Biochemist: The target is a NUDIX domain-containing protein from Actinospicaceae, possibly just one domain of it: MTIALEHIETTVRGYIDRYPSEGSALAPILETLAKGFDFTSRRRYPAHVTAGIVLLDEQDRVLEIKHGVLGRWLTPGGHCEPEDKSLVGAALRELAEECGIGAEDVMRIGGDDALPVHIDVHGIPANDARSEPMHHHFDFRYAFRLLPGTEVRLNHEASDLRWTPYAELAPMRLADHPLPRD

The starting design is a 66-residue minibinder: MTDEEIIQEIIEKVKKNKKLLKKIYRITRKGGLSKLDSSFWAIFLASDDLDVEEFSKYPEEVIERV

Predicted complex (target, then binder):
């Protein structure tokens, strides 16, 4: 069973209700849903979903990891896989794969039904060497608190980590998306 | 097929939905998407049957001409 398009639609509409000024930028997601296009598989073009974790320490700093040869700083995340049943589930699987942090080591900020703290539509350039056309990611980021005593264990795809204050995290501009109160 | 022939084929496929094409372009530009990304989305959503690999090469050129 894959992630239901109805789940994605409900999530996006709830997010836009919370952040109405972002609705114009997210129109591609809603219009693609209206077209009946299934974008949950990484093999689908021109767009597919990605999911990730804004993982906070006790000082409201967010974990970023340094990826690959280009050395890009990103929050943990990636593509959905066929076995994923929810966006947040895909995000937690990526956190475990990239950082060695399991679902039992974190607490979802805002409760079990919390909205993503960030949704984005961003372009991915064509890669002729890999036969990938230009496409877009519909990216969903969920906030979690790291429980004390948990060690970050990077996998071979990451070379470094850093902790960045939540309100300063670029490019998500999270200063406009304050964390829910505990 | 030449680049010009690709561009004209895409124009033919989206021109029956010009209103939707212009709406998507305008809305996404207002939302901060680049000209390239807005062009890309306008074309995809205004058409029913496009080869993603082909239309992704010249989205801004298509928007300029339609």
């Amino acid at each position: 069973m894959t992630i239901a398009l109805e789940h994605i639609e409900t999530t996006v509409r709830g997010y836009i209700d919370r952040y109405p000024s972002e609705g114009s930028a997210l129109a591609p997601i809603l219009e693609t849903l209206a077209k009946g296009f299934d974008f949950t598989s990484r093999r689908r073009y021109p767009a597919h979903v990605t999911a990730g974790i804004v993982l906070l320490d006790e000082q409201d700093r967010v974990l970023e990891i340094k990826h690959g040869v280009l050395g890009r700083w990103l929050t943990p995340g990636g593509h959905c896989e066929p076995e994923d049943k929810s966006l947040v589930g895909a995000a937690l699987r990526e956190l475990a794969e990239e950082c060695g942090i399991g679902a039992e080591d974190v607490m979802r900020i805002g409760g079990d039904d919390a909205l993503p703290v960030h949704i984005d539509v961003h372009g991915i350039p064509a890669n002729d060497a890999r036969s990938e056309p230009m496409h877009h990611h519909f990216d969903f980021r969920y906030a979690f608190r790291l429980l004390p005593g948990t060690e970050v264990r990077l996998n071979h795809e990451a070379s470094d980590l850093r902790w960045t204050p939540y309100a300063e995290l670029a490019p998500m501009r999270l200063a406009d998306h304050p964390l829910p109160r505990d | 097929m030449t680049d010009e022939e690709i561009i004209q084929e895409i124009i033919e496929k989206v021109k029956k939905n010009k209103k939707l094409l212009k709406k998507i372009y305008r809305i996404t530009r207002k939302g901060g998407l680049s000209k390239l990304d807005s062009s890309f989305w306008a074309i995809f959503l205004a058409s029913d049957d496009l080869d993603v690999e082909e239309f992704s090469k010249y989205p801004e050129e298509v928007i300029e001409r339609v």

What does the site look like?

Structural biologist: Every structure and outcome I describe is a computed prediction, with no laboratory measurement behind it. The target offers a helical stretch carrying S24, A25, P28, E31, T32 and K35, beside strand residues A47, V121, H136 and F138. Its loops add F37, Y45, P46, P133 and M134.

The binder lays helix 2 along that helical stretch. Its helix 3 sets F40, W41 and F44 into the middle of the site, and helix 4 meets the target's loops.

Biochemist: What does F44W, in binder helix 3, do?

Structural biologist: It is predicted to be tolerated, with no real gain, so the starting design remains the running best. Both rings rest against the target's K35, F37 and P46, and the larger one finds no additional steady partner in this mutant.

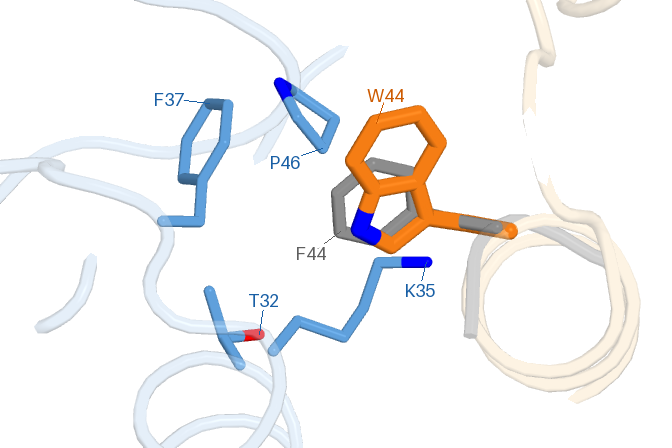
F44W beside target T32, K35, F37 and P46, with the old side chain in gray, the new one in orange and target residues in blue. Dashes in these pictures mark polar contacts in a single prediction; a bond that most other predictions lack is treated as absent in the text.

Biochemist: How about G31W/L36I/S56V, across helices 2, 3 and 4?

Structural biologist: That mutant is predicted to be severely damaging and is dropped. Beforehand, binder G31 only grazes target S24 and A25, while L36 and S56 both touch target M134. Afterward, the binder cannot be placed reliably, so there are no new contacts to read. Tryptophan may not fit where glycine sits, but any of the three swaps could be responsible.

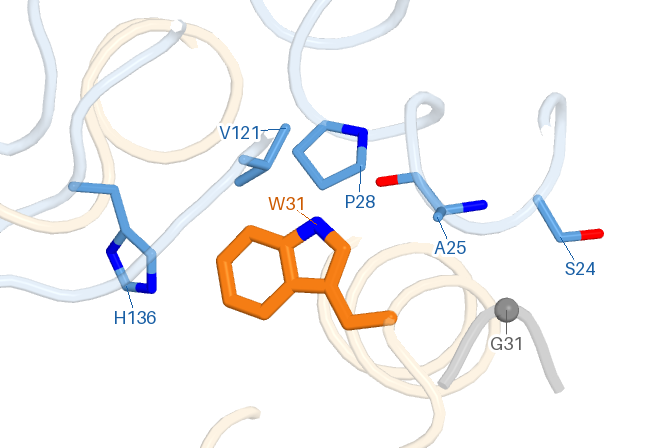
G31W, laid onto the earlier design's pose, with target S24, A25, P28, V121 and H136.

Biochemist: And L33F, in the loop between helices 2 and 3?

Structural biologist: It is predicted to improve binding and becomes the running best. Leucine reaches only the target's A25, whereas phenylalanine also meets P28 and V121. The broad ring probably covers more of this nonpolar patch, spanning the target's helix and strand.

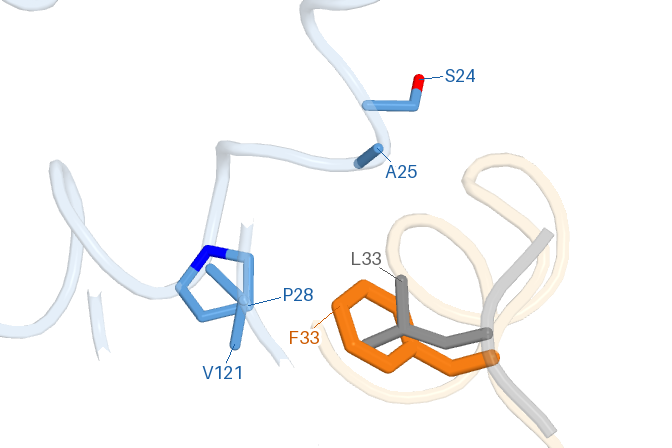
L33F with target S24, A25, P28 and V121.

Biochemist: What comes of L36F, in helix 3?

Structural biologist: This swap is expected to enhance affinity, and it joins F33 in the running best. Either side chain lies against target M134, so no new partner explains the gain. Aromatic rings often sit well against methionine's polarizable sulfur, which may make the existing contact more favorable.

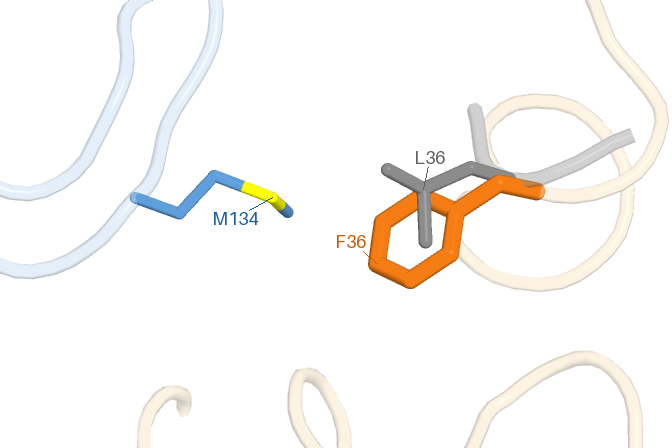
L36F next to target M134.

Biochemist: What happens with F44R?

Structural biologist: It is predicted to impair binding, so F44 stays. Arginine keeps the contact with target P46 but gives up K35 and F37. The neighbors rearrange too: a backbone hydrogen bond to target K35 passes from binder S47 to L45, and binder W41 gains target P46, while binder L45 and V52 lose target T32 and Y45, respectively. A positive charge may be unwelcome so near the target's lysine.

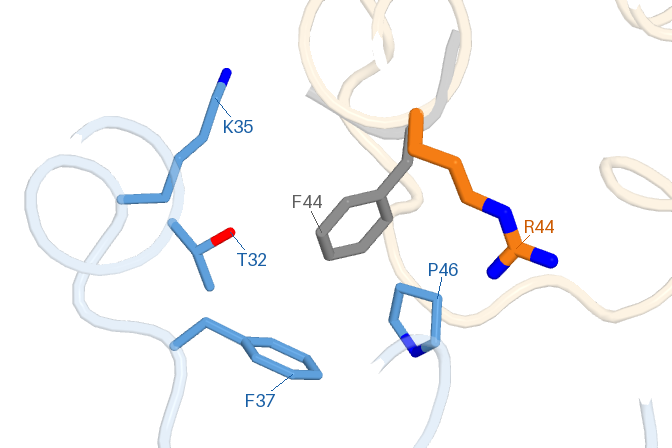
F44R with target T32, K35, F37 and P46.

Biochemist: And L20R/I24M/F44W, two swaps in helix 2 and one in helix 3?

Structural biologist: Together they are predicted to boost binding, and all three enter the running best. Where L20 hardly reaches target E31, R20 forms a salt bridge with it, and binder K23 loses its own bridge to that glutamate. M24 leans on the same glutamate, as I24 does. W44 keeps the target's K35, F37 and P46 and adds T32, which binder L45 releases. Binder V52 also loses target Y45. This mutant alone cannot apportion the credit, especially as F44W by itself makes little difference in the starting design.

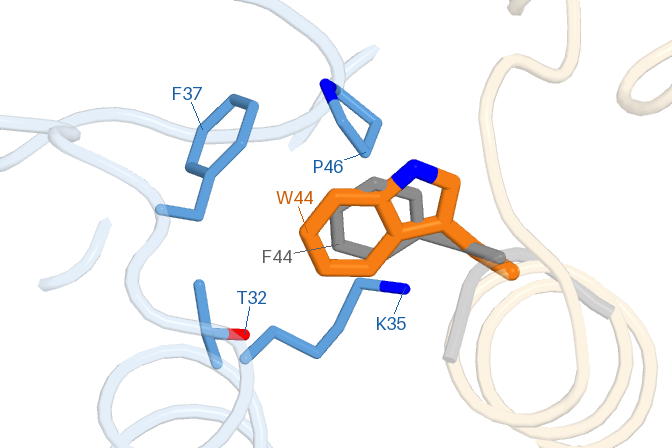
The F44W swap of this mutant, with target T32, K35, F37 and P46.

Biochemist: What about F33M/D37Y/W44Q, in the loop and helix 3?

Structural biologist: The combination is predicted to be very harmful and is not kept. It removes the ring touching target A25, P28 and V121 and the one touching T32, K35, F37 and P46. It also puts a bulky tyrosine where binder D37 just brushes target M134 and H136. No dependable bound arrangement emerges, so lost nonpolar contact and crowding are both only guesses.

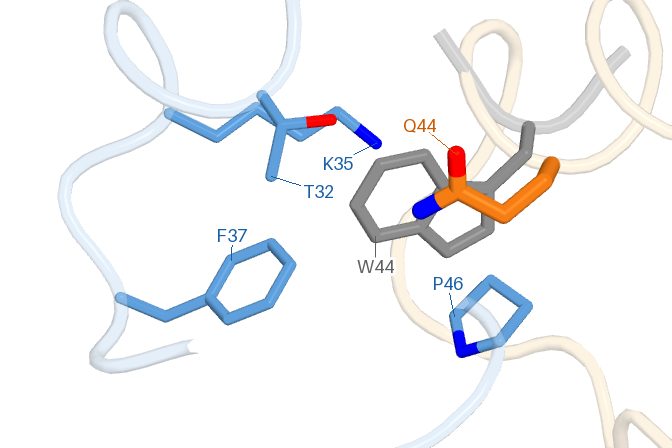
W44Q with target T32, K35, F37 and P46.

Biochemist: How does I27L/K30L/F33V fare, in helix 2 and the following loop?

Structural biologist: It is expected to reduce affinity, leaving the running best unchanged. Binder position 27 still touches target S24, but position 30 no longer does. V33 reaches only target A25, giving up P28 and V121. Binder W41 also loses its hydrogen bond to target H136, although binder D37 settles against that histidine. Shrinking position 33 is a plausible cause, given the L33F result, but it is not isolated here.

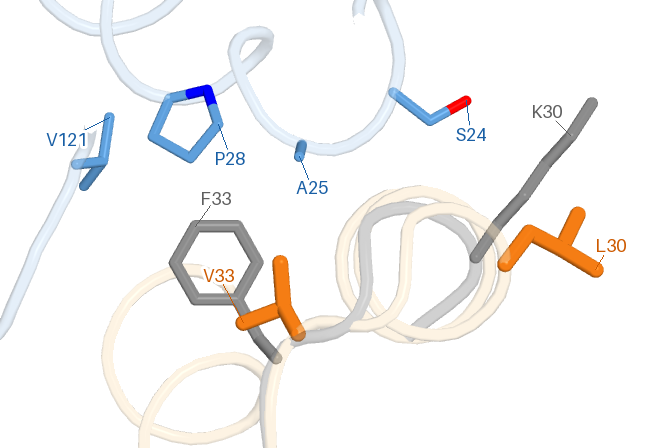
F33V and K30L with target S24, A25, P28 and V121.

Biochemist: What does I43V, in helix 3, do?

Structural biologist: It is predicted to be harmless but no help, so I43 stays. Neither side chain makes lasting contact with the target, which probably explains why losing a methyl group matters little. Binder V52 regains target Y45 without evident benefit.

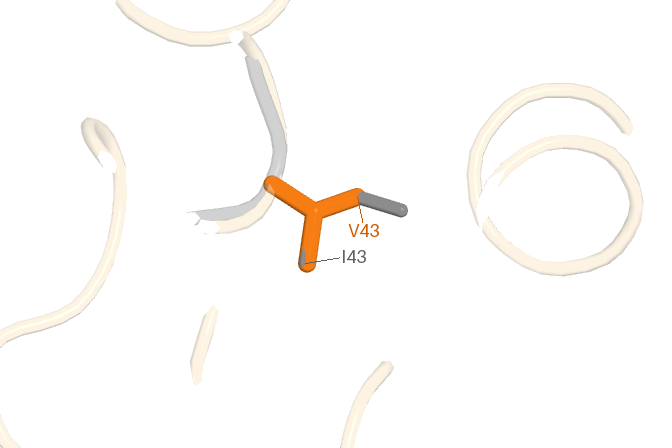
I43V, with no target residue near enough to be drawn.

Biochemist: And W44F, which restores the starting residue?

Structural biologist: That is predicted to diminish binding sharply, and W44 is retained. The local contacts don't explain it: phenylalanine still meets target T32, K35, F37 and P46, and even adds a backbone hydrogen bond to K35. The losses lie elsewhere. Binder I27 and T28 come away from target S24 and P28, and binder D48 loses its salt bridge to target K35.

Perhaps the smaller ring changes how the whole binder sits. Since the two rings are about equal in the starting design, their value appears to depend on the surrounding sequence.

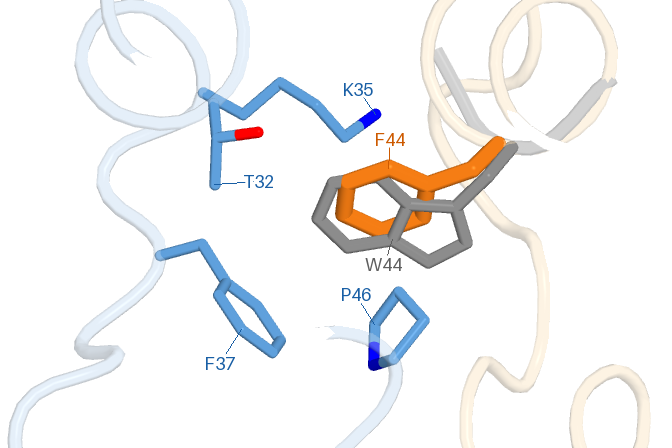
W44F with target T32, K35, F37 and P46.

Biochemist: What about I27N, in helix 2?

Structural biologist: This one is predicted to be highly damaging and is set aside. Isoleucine nestles against target S24, while asparagine hydrogen bonds to it. A new hydrogen bond need not be a gain, because both partners must give up water to make it. Here it probably fails to repay the lost nonpolar contact, and asparagine is also a poor helix former.

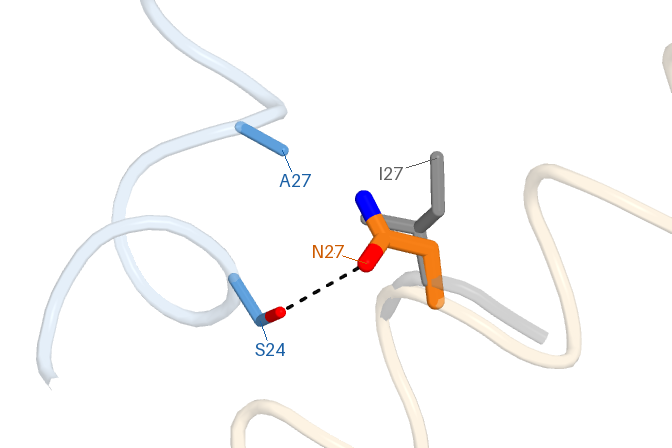
I27N with target S24 and A27.

Biochemist: What is the effect of R20A?

Structural biologist: It is predicted to be harmful, so the running best keeps R20. Alanine loses the salt bridge to target E31 and has no stable contact of its own. Binder L45 picks up target K35, but that does not compensate. As a lone swap, it suggests that arginine's pairing with the glutamate is useful.

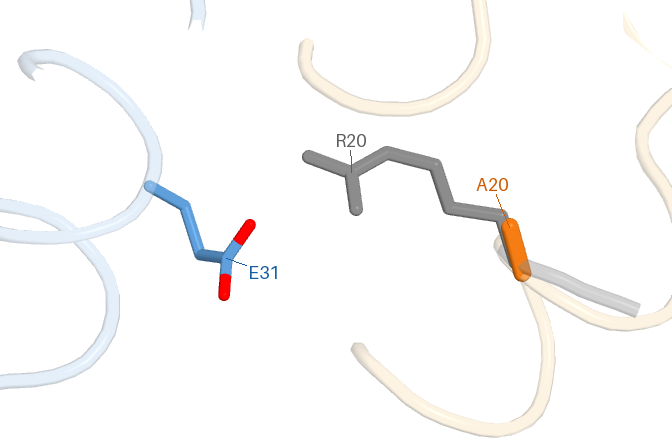
R20A with target E31.

Biochemist: And F36Y?

Structural biologist: It is expected to reduce affinity greatly, and F36 stays. Tyrosine still lies against target M134. In binder helix 4, however, F55 loses target P46, and V52 trades target P133 for Y45. The added hydroxyl may be hard to accommodate and may nudge that helix, though the contacts leave the size of the penalty unexplained.

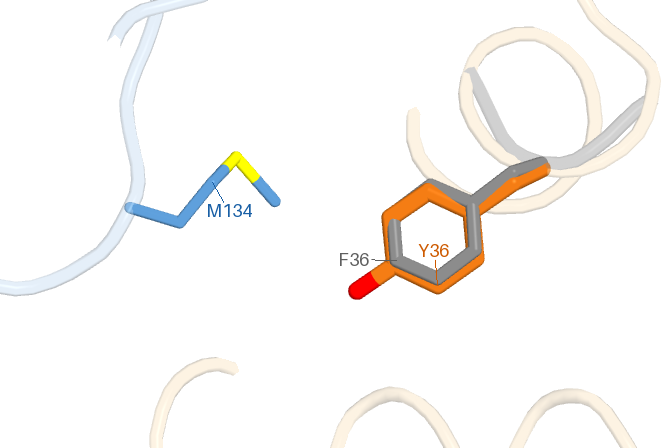
F36Y beside target M134.

Biochemist: What about F36E?

Structural biologist: Glutamate is predicted to impair binding, though less severely than tyrosine, and is not carried forward. The contact with target M134 disappears, while binder W41 loses target V121 and binder F55 loses target P46. A carboxylate is presumably a poor partner for methionine. Yet tyrosine keeps that contact and fares worse, so merely touching the methionine is not enough.

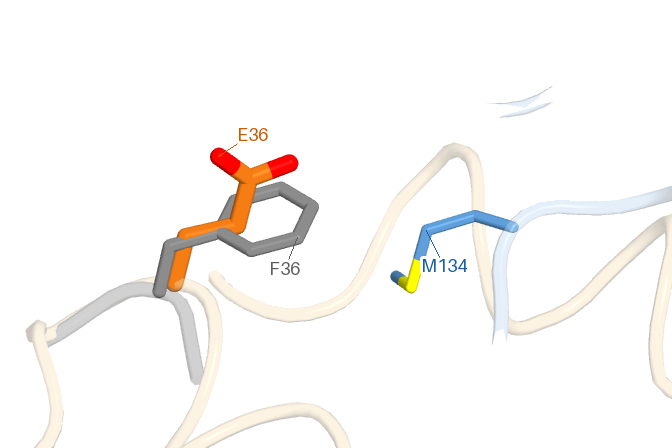
F36E beside target M134.

Biochemist: How does W44D turn out?

Structural biologist: It is predicted to be tolerated, about level with the running best, which keeps W44. Aspartate loses target T32 and F37 but still touches P46, and it forms both a salt bridge and a backbone hydrogen bond with target K35. Binder W41 gains target P46 as F55 loses it, V52 gains target Y45, and S47 loses its backbone bond to the lysine. Charge pairing seems to offset the missing ring, which fits arginine's poor showing at this position.

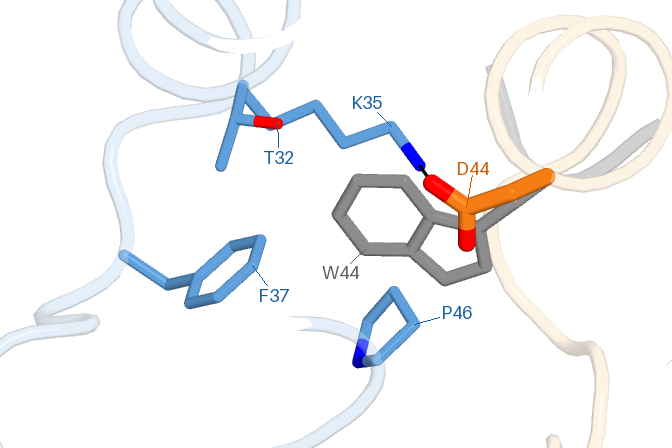
W44D with target T32, K35, F37 and P46.

Biochemist: Which design is best overall?

Structural biologist: The one carrying L20R/I24M/L33F/L36F/F44W. Together these swaps are predicted to improve binding greatly over the start, and the interface is modelled with confidence.

Its sequence is: MTDEEIIQEIIEKVKKNKKRLKKMYRITRKGGFSKFDSSFWAIWLASDDLDVEEFSKYPEEVIERV

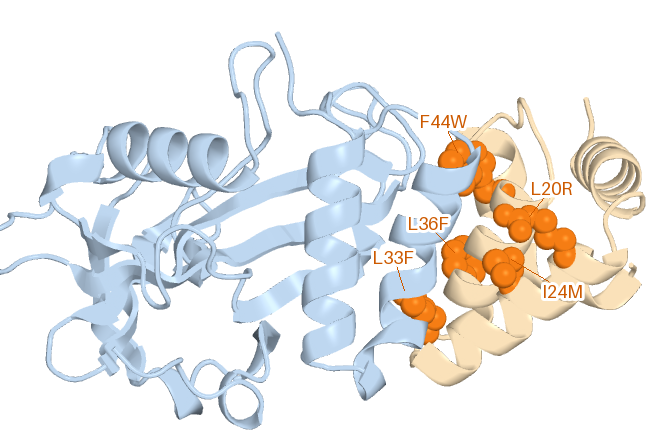
The whole final complex, with the target in pale blue, the binder in pale orange and the side chains that differ from the start as orange spheres.

Biochemist: So what does this target want from a binder?

Structural biologist: The predictions favor an aromatic center with complementary charges around it. Binder F40 covers target P46, M134 and H136, while W41 touches target P28, A47, V121 and F138 and hydrogen bonds to H136. Neither is swapped, so their importance is inferred from contacts alone.

Around them, the predictions favor phenylalanine at binder position 33 for the target's A25, P28 and V121, phenylalanine at 36 for its M134, and nonpolar isoleucine at 27 against its S24. Arginine at 20 suits target E31. Position 44 can take either tryptophan, spread across target T32, K35, F37 and P46, or aspartate, paired with K35.

They disfavor tyrosine or glutamate at binder position 36, asparagine at 27, alanine at 20 and arginine at 44. They also disfavor returning to phenylalanine at 44 once the other swaps are in place, so judge each swap in the sequence that will carry it.